The target is a polymerase beta nucleotidyltransferase domain-containing protein from unclassified Nitrospinota, possibly a single domain of it.

Target sequence: MENLTLLSNNTLKNICDLYGIELIFLFGSNVKDKAAAKSDLDIGVYLTNPLPPEKIWELQCSLMDIYKRSDVDLVILNDASPLLLFDLLLNNKVIYMKGEHVLYDFFSWVRKRYWQYKSHFEKYAEQLKRVRLEAMGMIK

Starting minibinder sequence: MTYEERVKSLKRRFVRKIMESPDGEKAEEYTRYFALFAKKIMENRDNEEIIEEIVDFFEFLVDQ

Predicted complex (target, then binder):
Amino acid sequence: MENLTLLSNNTLKNICDLYGIELIFLFGSNVKDKAAAKSDLDIGVYLTNPLPPEKIWELQCSLMDIYKRSDVDLVILNDASPLLLFDLLLNNKVIYMKGEHVLYDFFSWVRKRYWQYKSHFEKYAEQLKRVRLEAMGMIK
Amino acid sequence: MTYEERVKSLKRRFVRKIMESPDGEKAEEYTRYFALFAKKIMENRDNEEIIEEIVDFFEFLVDQ
Repeated sequence: MENLTLLSNNTLKNICDLYGIELIFLFGSNVKDKAAAKSDLDIGVYLTNPLPPEKIWELQCSLMDIYKRSDVDLVILNDASPLLLFDLLLNNKVIYMKGEHVLYDFFSWVRKRYWQYKSHFEKYAEQLKRVRLEAMGMIK
Repeated sequence: MTYEERVKSLKRRFVRKIMESPDGEKAEEYTRYFALFAKKIMENRDNEEIIEEIVDFFEFLVDQ
């Protein structure tokens, strides 16, 4: 069982204010069954502004201290792939949001990236099909 | 089904409606519903009876 339910809201809010975090998701195969007790703690954060690498490291260390774990996998959602973002949104727990508007803006942003990705994939697949047919002499 | 399972199921249904719908206006409508749903769940997480009322209401909305 994750110890996240023991974290005070004030502690989490202070870290979010310090690092400019607007949303935190818990995701991945977090354990509900004692038999899988050693899974990593996957935490996704959505930031107002980019953080330099040293600040990202500081944030990860802070999360490890707060949750008393060294197996925290921190993901900066601002830089995540559209496929990761979609998978995260299907199987997650929101453990912090700065305000109601933030979640709306995040979902709108993810959808735009997902549909751009899907559109490019469809165009690429059609181009590959055309090149293959031309090579086989089936079209000009 | 427990209310926790209902909340998870409802969340997944909204996410799919938002992300997979080709209609941008419909997707924005579902996004507004979901954002409100998520807020209401967080605000009332300690009151099971209120959670059940919230889930009932948003289950109706997601099926539109």

All structures and binding effects described here are model predictions, and experiments might show something different.

The first variant combines L36R and K39T in the binder's second helix, and predicted affinity rises sharply. Leu36 only grazes the target's Glu100, whereas Arg36 lies against it and forms a salt bridge. Thr39 stays beside Glu100 but gives up the lysine's contact with target Met97. The new charge pair is a plausible source of the gain, although the two mutations are not tested separately. This variant becomes the parent sequence.

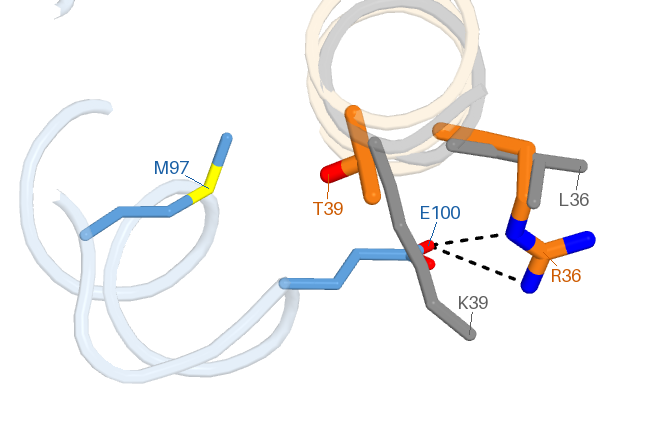
L36R and K39T beside target Met97 and Glu100, with old side chains in gray, new ones in orange and target residues in blue. Here and below, any dashes link polar atoms that lie close in one sampled model; some don't hold up in repeat predictions, and the text doesn't count them.

With T39Y, predicted affinity falls. The tyrosine reaches beyond Glu100 to the target's Met97 and Gly99, while the binder's Met19 loses touch with target Phe86. A bulky ring here may shift the binder at a cost elsewhere. The parent sequence keeps Thr39.

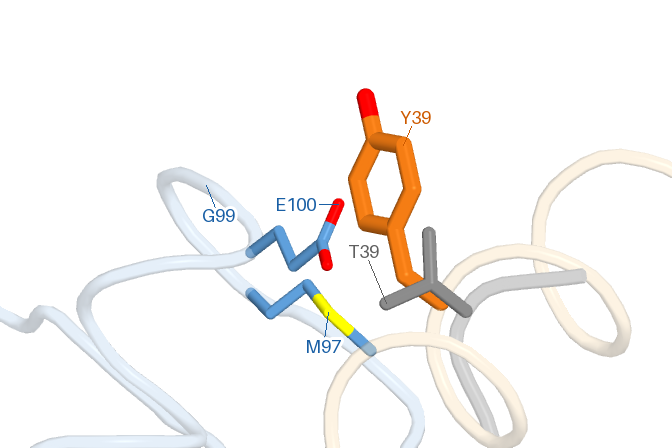
T39Y with target Met97, Gly99 and Glu100.

R32Q lowers predicted affinity and is not kept. Glutamine rests against the target's Tyr104 just as arginine does, and the binder's Arg45 even gains a hydrogen bond to target Asn9. The contacts do not explain the loss, though a shorter, polar side chain may cover the aromatic ring less well.

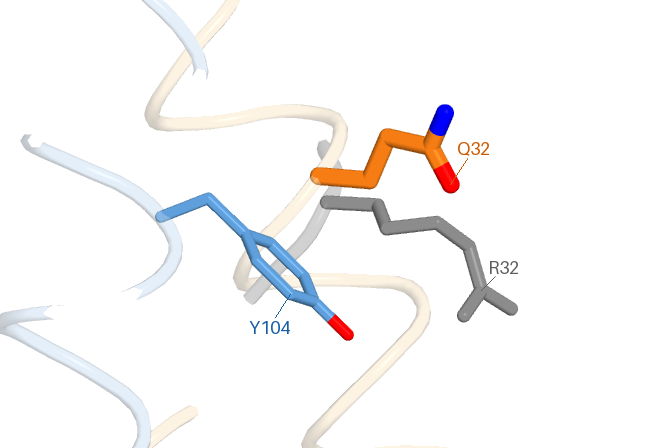
R32Q next to target Tyr104.

The next variant pairs M42Y with F60A, and predicted affinity rises. Met42 touches the target's Ile95 and Met97, while Tyr42 extends along the strand from Val94 through Met97, a stretch that probably suits a broad, flat ring. The binder's Thr31 and Ala35 also meet target Phe107, and Thr39 reaches Met97, though Met19 leaves Phe86. Position 60, in the third helix, has no lasting target contact with either residue. The tyrosine is thus the likelier contributor, but an indirect effect of Ala60 remains possible. Both mutations enter the parent sequence.

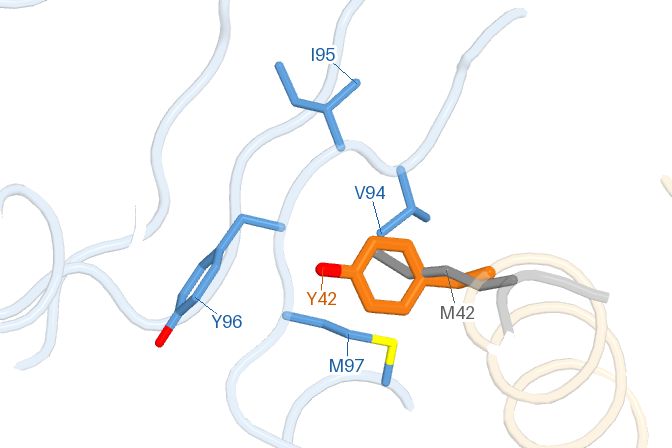
M42Y along target Val94, Ile95, Tyr96 and Met97.

M19H, in the first helix, leaves predicted affinity about the same. Met19 lies against the target's Leu89, Arg111 and Tyr114, with a backbone hydrogen bond to Trp115. Histidine trades all of these for contact and a hydrogen bond with target Lys118. The binder's Ser21 and Pro22 lose their holds on Arg111 and Trp115, while its Glu28 gains a hydrogen bond to Ser108 and a salt bridge to Arg111. The gains and losses appear to cancel, and Met19 stays.

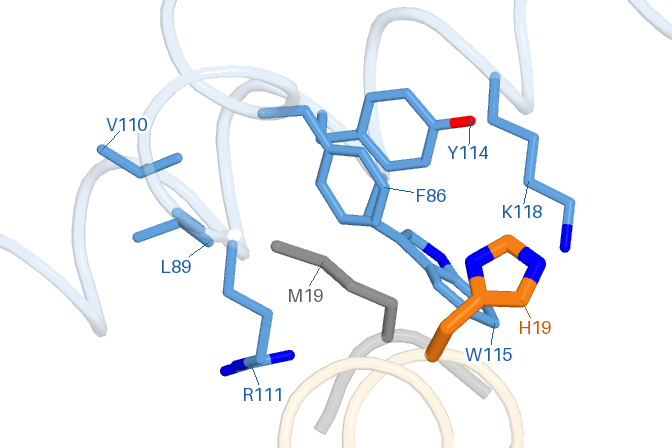
M19H among target Phe86, Leu89, Arg111, Tyr114, Trp115 and Lys118.

Predicted affinity falls steeply when E4S and K11L are made together. Position 4 has no persistent contact before or after. Lys11 donates a hydrogen bond to the backbone of the target's Asn92, which a leucine side chain cannot do, and the binder's Met19 also slips off target Leu89. Leucine may be poorly suited to this polar loop, but the loss cannot be assigned to either mutation alone. Neither is kept.

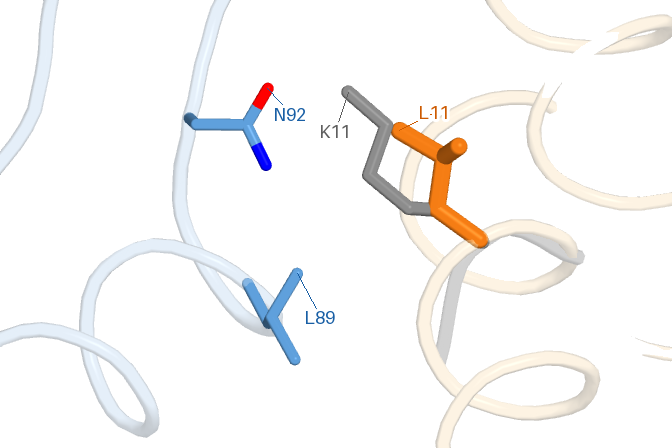
K11L near target Leu89 and Asn92.

V15G raises predicted affinity. Val15 sits against the target's Leu89 and Leu90, which glycine hardly reaches. However, the binder's Met19 gains Phe86 and Leu90 while releasing Arg111, and its Lys8 forms a salt bridge with target Asp33. Glycine usually destabilizes a helix, but removing the branched side chain may let this one settle better against the target. Gly15 joins the parent sequence.

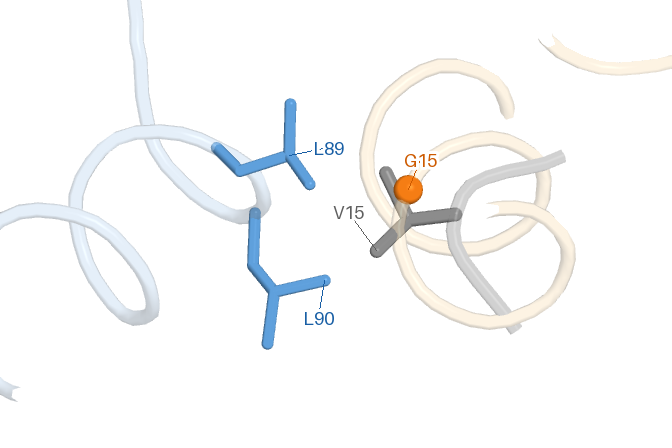
V15G facing target Leu89 and Leu90.

For the variant carrying K11V and E28W, predicted affinity falls dramatically. No reliable bound arrangement emerges, so its contacts cannot be read. In the parent sequence, Lys11 bonds to the backbone of target Asn92 and Glu28 just brushes target Tyr104. Valine cannot make that bond and is a poor helix former, while tryptophan adds considerable bulk. Either could be responsible, and both are discarded.

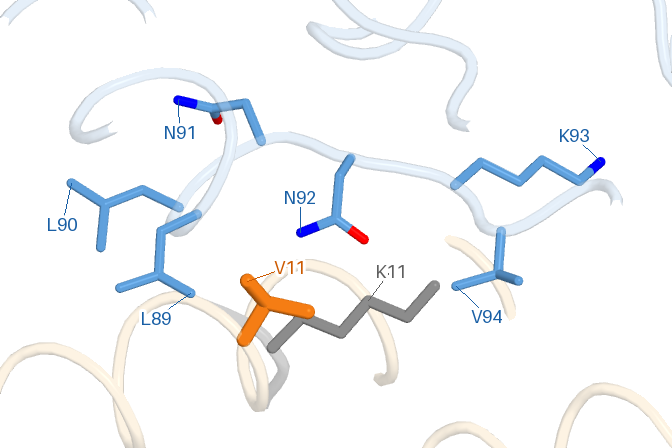
K11V laid onto the parent's pose, with the target's Leu89 through Val94.

K11A together with M19L produces no clear change in predicted affinity, and the parent sequence stands. Leu19 retains the methionine's contacts with the target's Leu89, Leu90 and Tyr114 and its backbone bond to Trp115, missing only Phe86. Ala11 gives up the bond to target Asn92. Unless Leu19 compensates, that bond is dispensable, so the earlier losses more likely involve the larger hydrophobic residues at position 11 or their partner mutations.

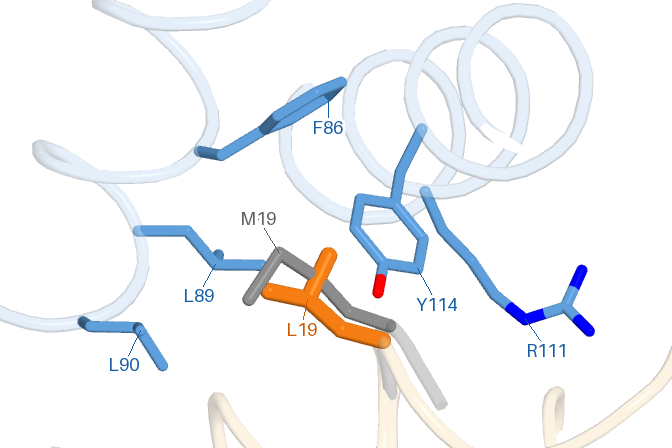
M19L with target Phe86, Leu89, Leu90, Arg111 and Tyr114.

Predicted affinity holds steady with F34L. Phe34 spans the target's Leu89 and Phe107, whereas leucine reaches only Phe107, and the salt bridge between binder Lys8 and target Asp33 disappears. Neither the ring nor that charge pair seems essential. The parent sequence retains Phe34.

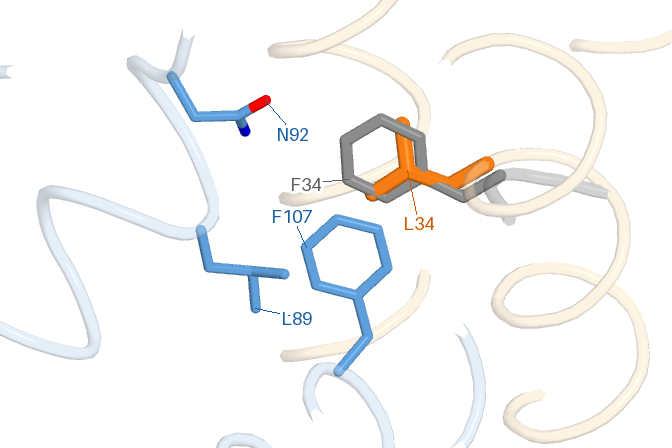
F34L beside target Leu89, Asn92 and Phe107.

When M19F is combined with A35V, predicted affinity falls, and the pair is dropped. Phe19 keeps the methionine's contacts and adds target Val110. Ala35 nestles among the target's Leu103, Tyr104 and Phe107, but valine exchanges Phe107 for Glu100. The binder's Thr31 also loses Phe107, and Arg36 no longer lies against Glu100. This pattern suggests that valine pushes the second helix out of place, although Phe19 may share the cost.

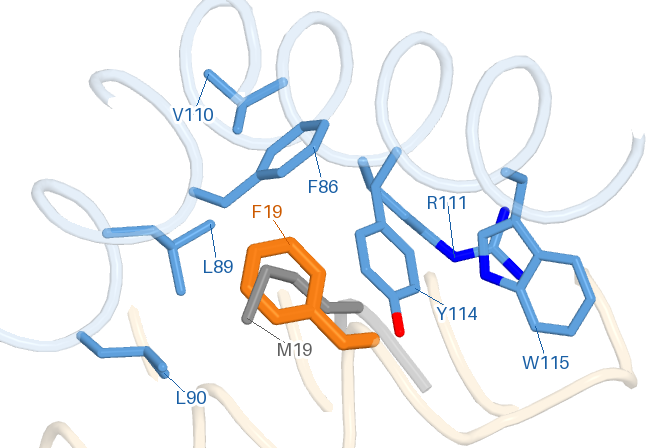
M19F among target Phe86, Leu89, Leu90, Val110, Arg111, Tyr114 and Trp115.

E28Q and A35F together bring a large fall in predicted affinity. The binder cannot be placed on the target with confidence, leaving only the old contacts as a guide. Glu28 merely skims target Tyr104, and glutamine is similar in size. Ala35, by contrast, is tucked against the target's Leu103, Tyr104 and Phe107, where a phenyl ring probably has no room. This reading fits the valine result, though neither variant isolates position 35. The parent sequence is unchanged.

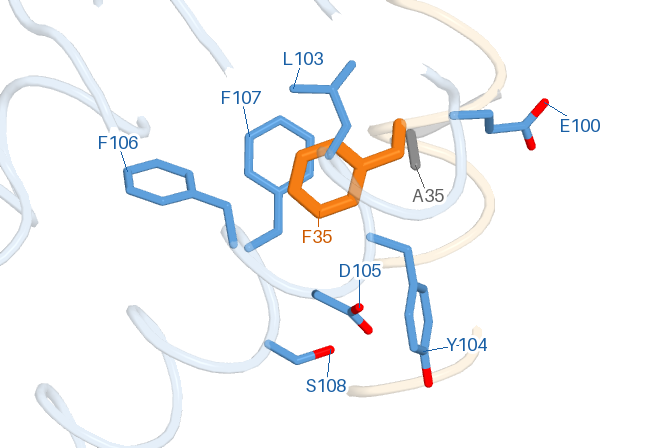
A35F laid onto the parent's pose, with target Glu100 and Leu103 through Ser108.

A variant with F34A and T39S has much the same predicted affinity as the parent sequence and does not replace it. Ala34 still touches the target's Phe107 but not Leu89, which the binder's Ile18 now meets, perhaps making up for the missing ring. Ser39 preserves the threonine's contacts with target Met97 and Glu100. The salt bridge from binder Lys8 to target Asp33 is again lost without an evident penalty.

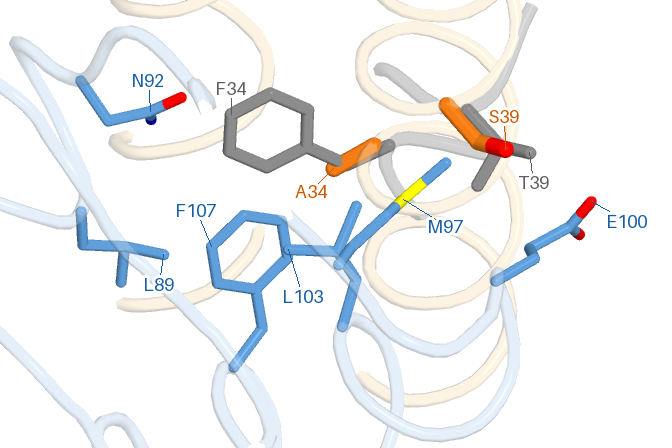
F34A and T39S with target Leu89, Met97, Glu100, Leu103 and Phe107.

R12M and R32M leave predicted affinity essentially level and are not adopted. Arg12 hydrogen-bonds to the target's Asn91, while Met12 makes only glancing contact with Leu90 and Asn91. Met32 takes over the arginine's place on target Tyr104. Set beside the loss with glutamine, this suggests that position 32 needs a long stretch of nonpolar atoms against the ring more than a positive charge.

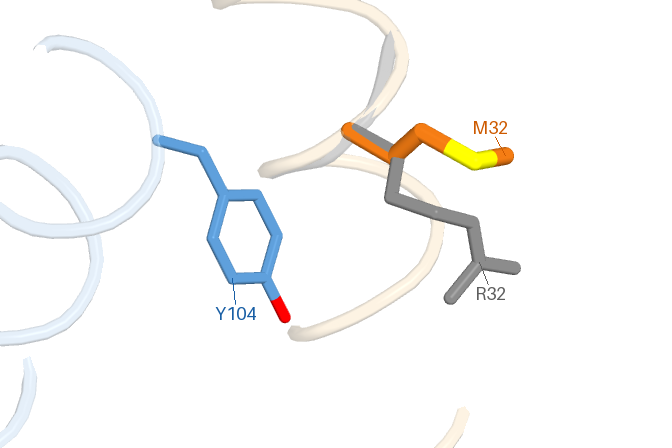
R32M next to target Tyr104.

R45K makes no appreciable difference to predicted affinity. In this binder loop, arginine just reaches the target's Asn9, and lysine lightly touches Thr5 and Leu6 instead. Swapping one flexible, positive side chain for another at the rim probably changes little. Arg45 remains.

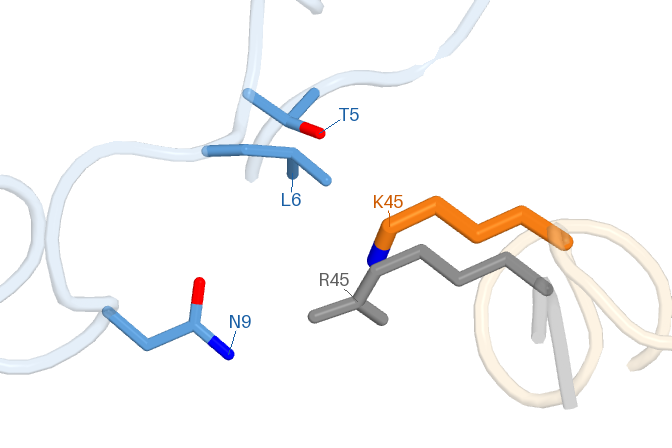
R45K near target Thr5, Leu6 and Asn9.

With I18V and Y42F, predicted affinity is again little changed, so the parent sequence stays. Val18 remains against the target's Arg111 but lacks the backbone hydrogen bond that Ile18 makes to it. Phe42 covers the same target strand as tyrosine, from Val94 through Met97, suggesting that the ring matters more than the hydroxyl group.

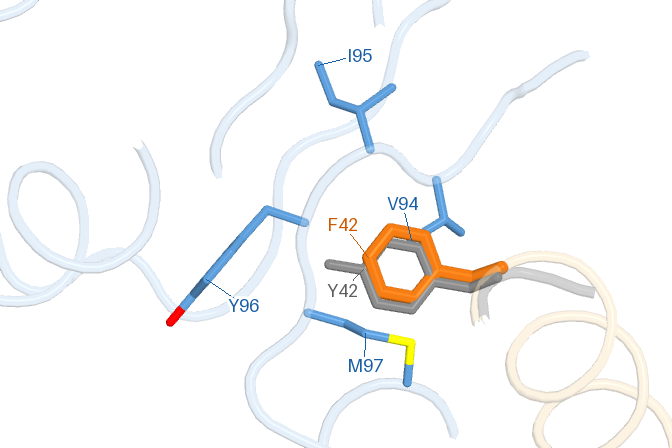
Y42F along target Val94, Ile95, Tyr96 and Met97.

Pairing I18Y with T39S makes predicted affinity fall sharply. Tyr18 keeps the isoleucine's contact and backbone bond with target Arg111 and adds Leu89, while Ser39 remains on Met97 and Glu100. The binder's Lys11 and Glu43 also gain interactions with target Asn92 and Met97, respectively, so the contacts offer no explanation. Because Ser39 is tolerated alongside Ala34, the bulky tyrosine is the stronger suspect, perhaps through crowding. Both mutations are set aside.

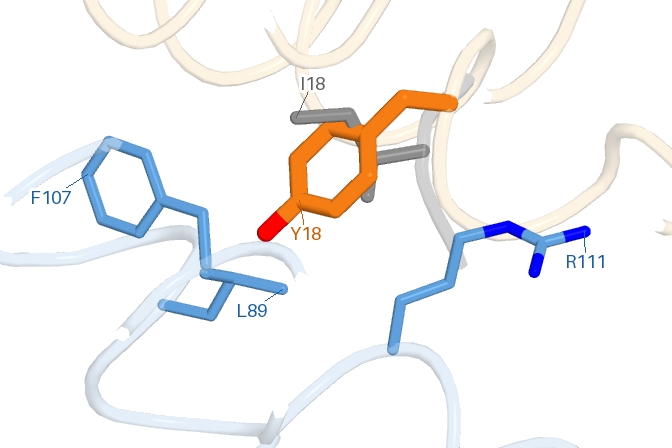
I18Y with target Leu89, Phe107 and Arg111.

P22I and T39K yield roughly unchanged predicted affinity and are not carried forward. In the binder's first loop, isoleucine rests on the target's Trp115 as proline does, and Lys39 touches target Met97 and Glu100 as threonine does. That the original lysine can return without clear cost supports the inference that Arg36 supplies most of the first variant's gain.

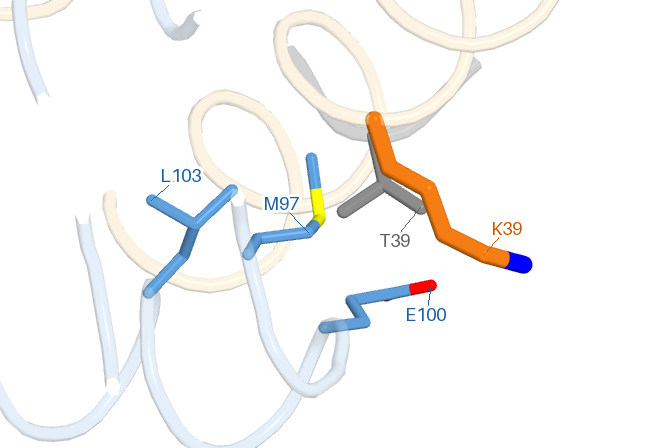
T39K beside target Met97, Glu100 and Leu103.

The best design overall is the last parent sequence, carrying V15G, L36R, K39T, M42Y and F60A. Its predicted affinity is far above that of the starting design, and its interface is modelled with confidence.

Final sequence: MTYEERVKSLKRRFGRKIMESPDGEKAEEYTRYFARFATKIYENRDNEEIIEEIVDFFEALVDQ

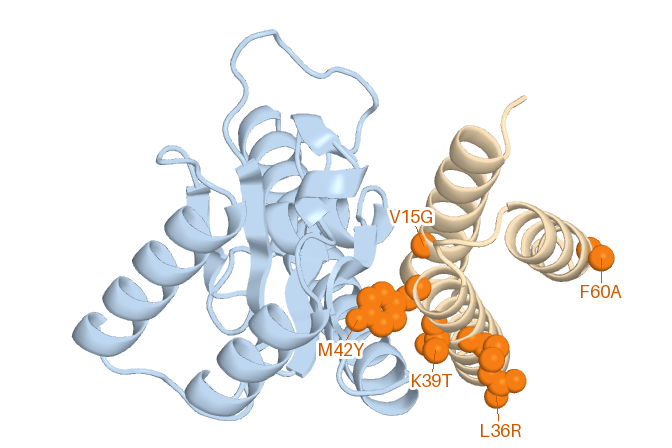
The final complex, with the target in pale blue, the binder in pale orange and side chains that differ from the start as orange spheres.

Against this target, the predictions favor a closely seated second helix, with alanine at binder position 35 against the target's Leu103, Tyr104 and Phe107, and Thr31 alongside. They favor arginine at 36 to pair with target Glu100, an aromatic ring at 42 along the strand from Val94 through Met97, and arginine or methionine at 32 over Tyr104. In the first helix, they favor glycine over valine at 15, a modest aliphatic residue at 18 beside target Arg111, and methionine or leucine at 19 against Leu89, Leu90 and Tyr114, though histidine finds a comparable alternative. Binder positions 12, 22, 34 and 45 appear more forgiving, and 39 accepts threonine, serine or lysine.

The predictions argue directly against tyrosine at binder position 39 and glutamine at 32. Evidence from paired mutations also counsels against anything larger than alanine at 35, tyrosine at 18, and leucine or valine at 11. Added bulk often creates contacts while predicted affinity falls, so the favored side chains are those that complement the target and still let both helices sit close to it.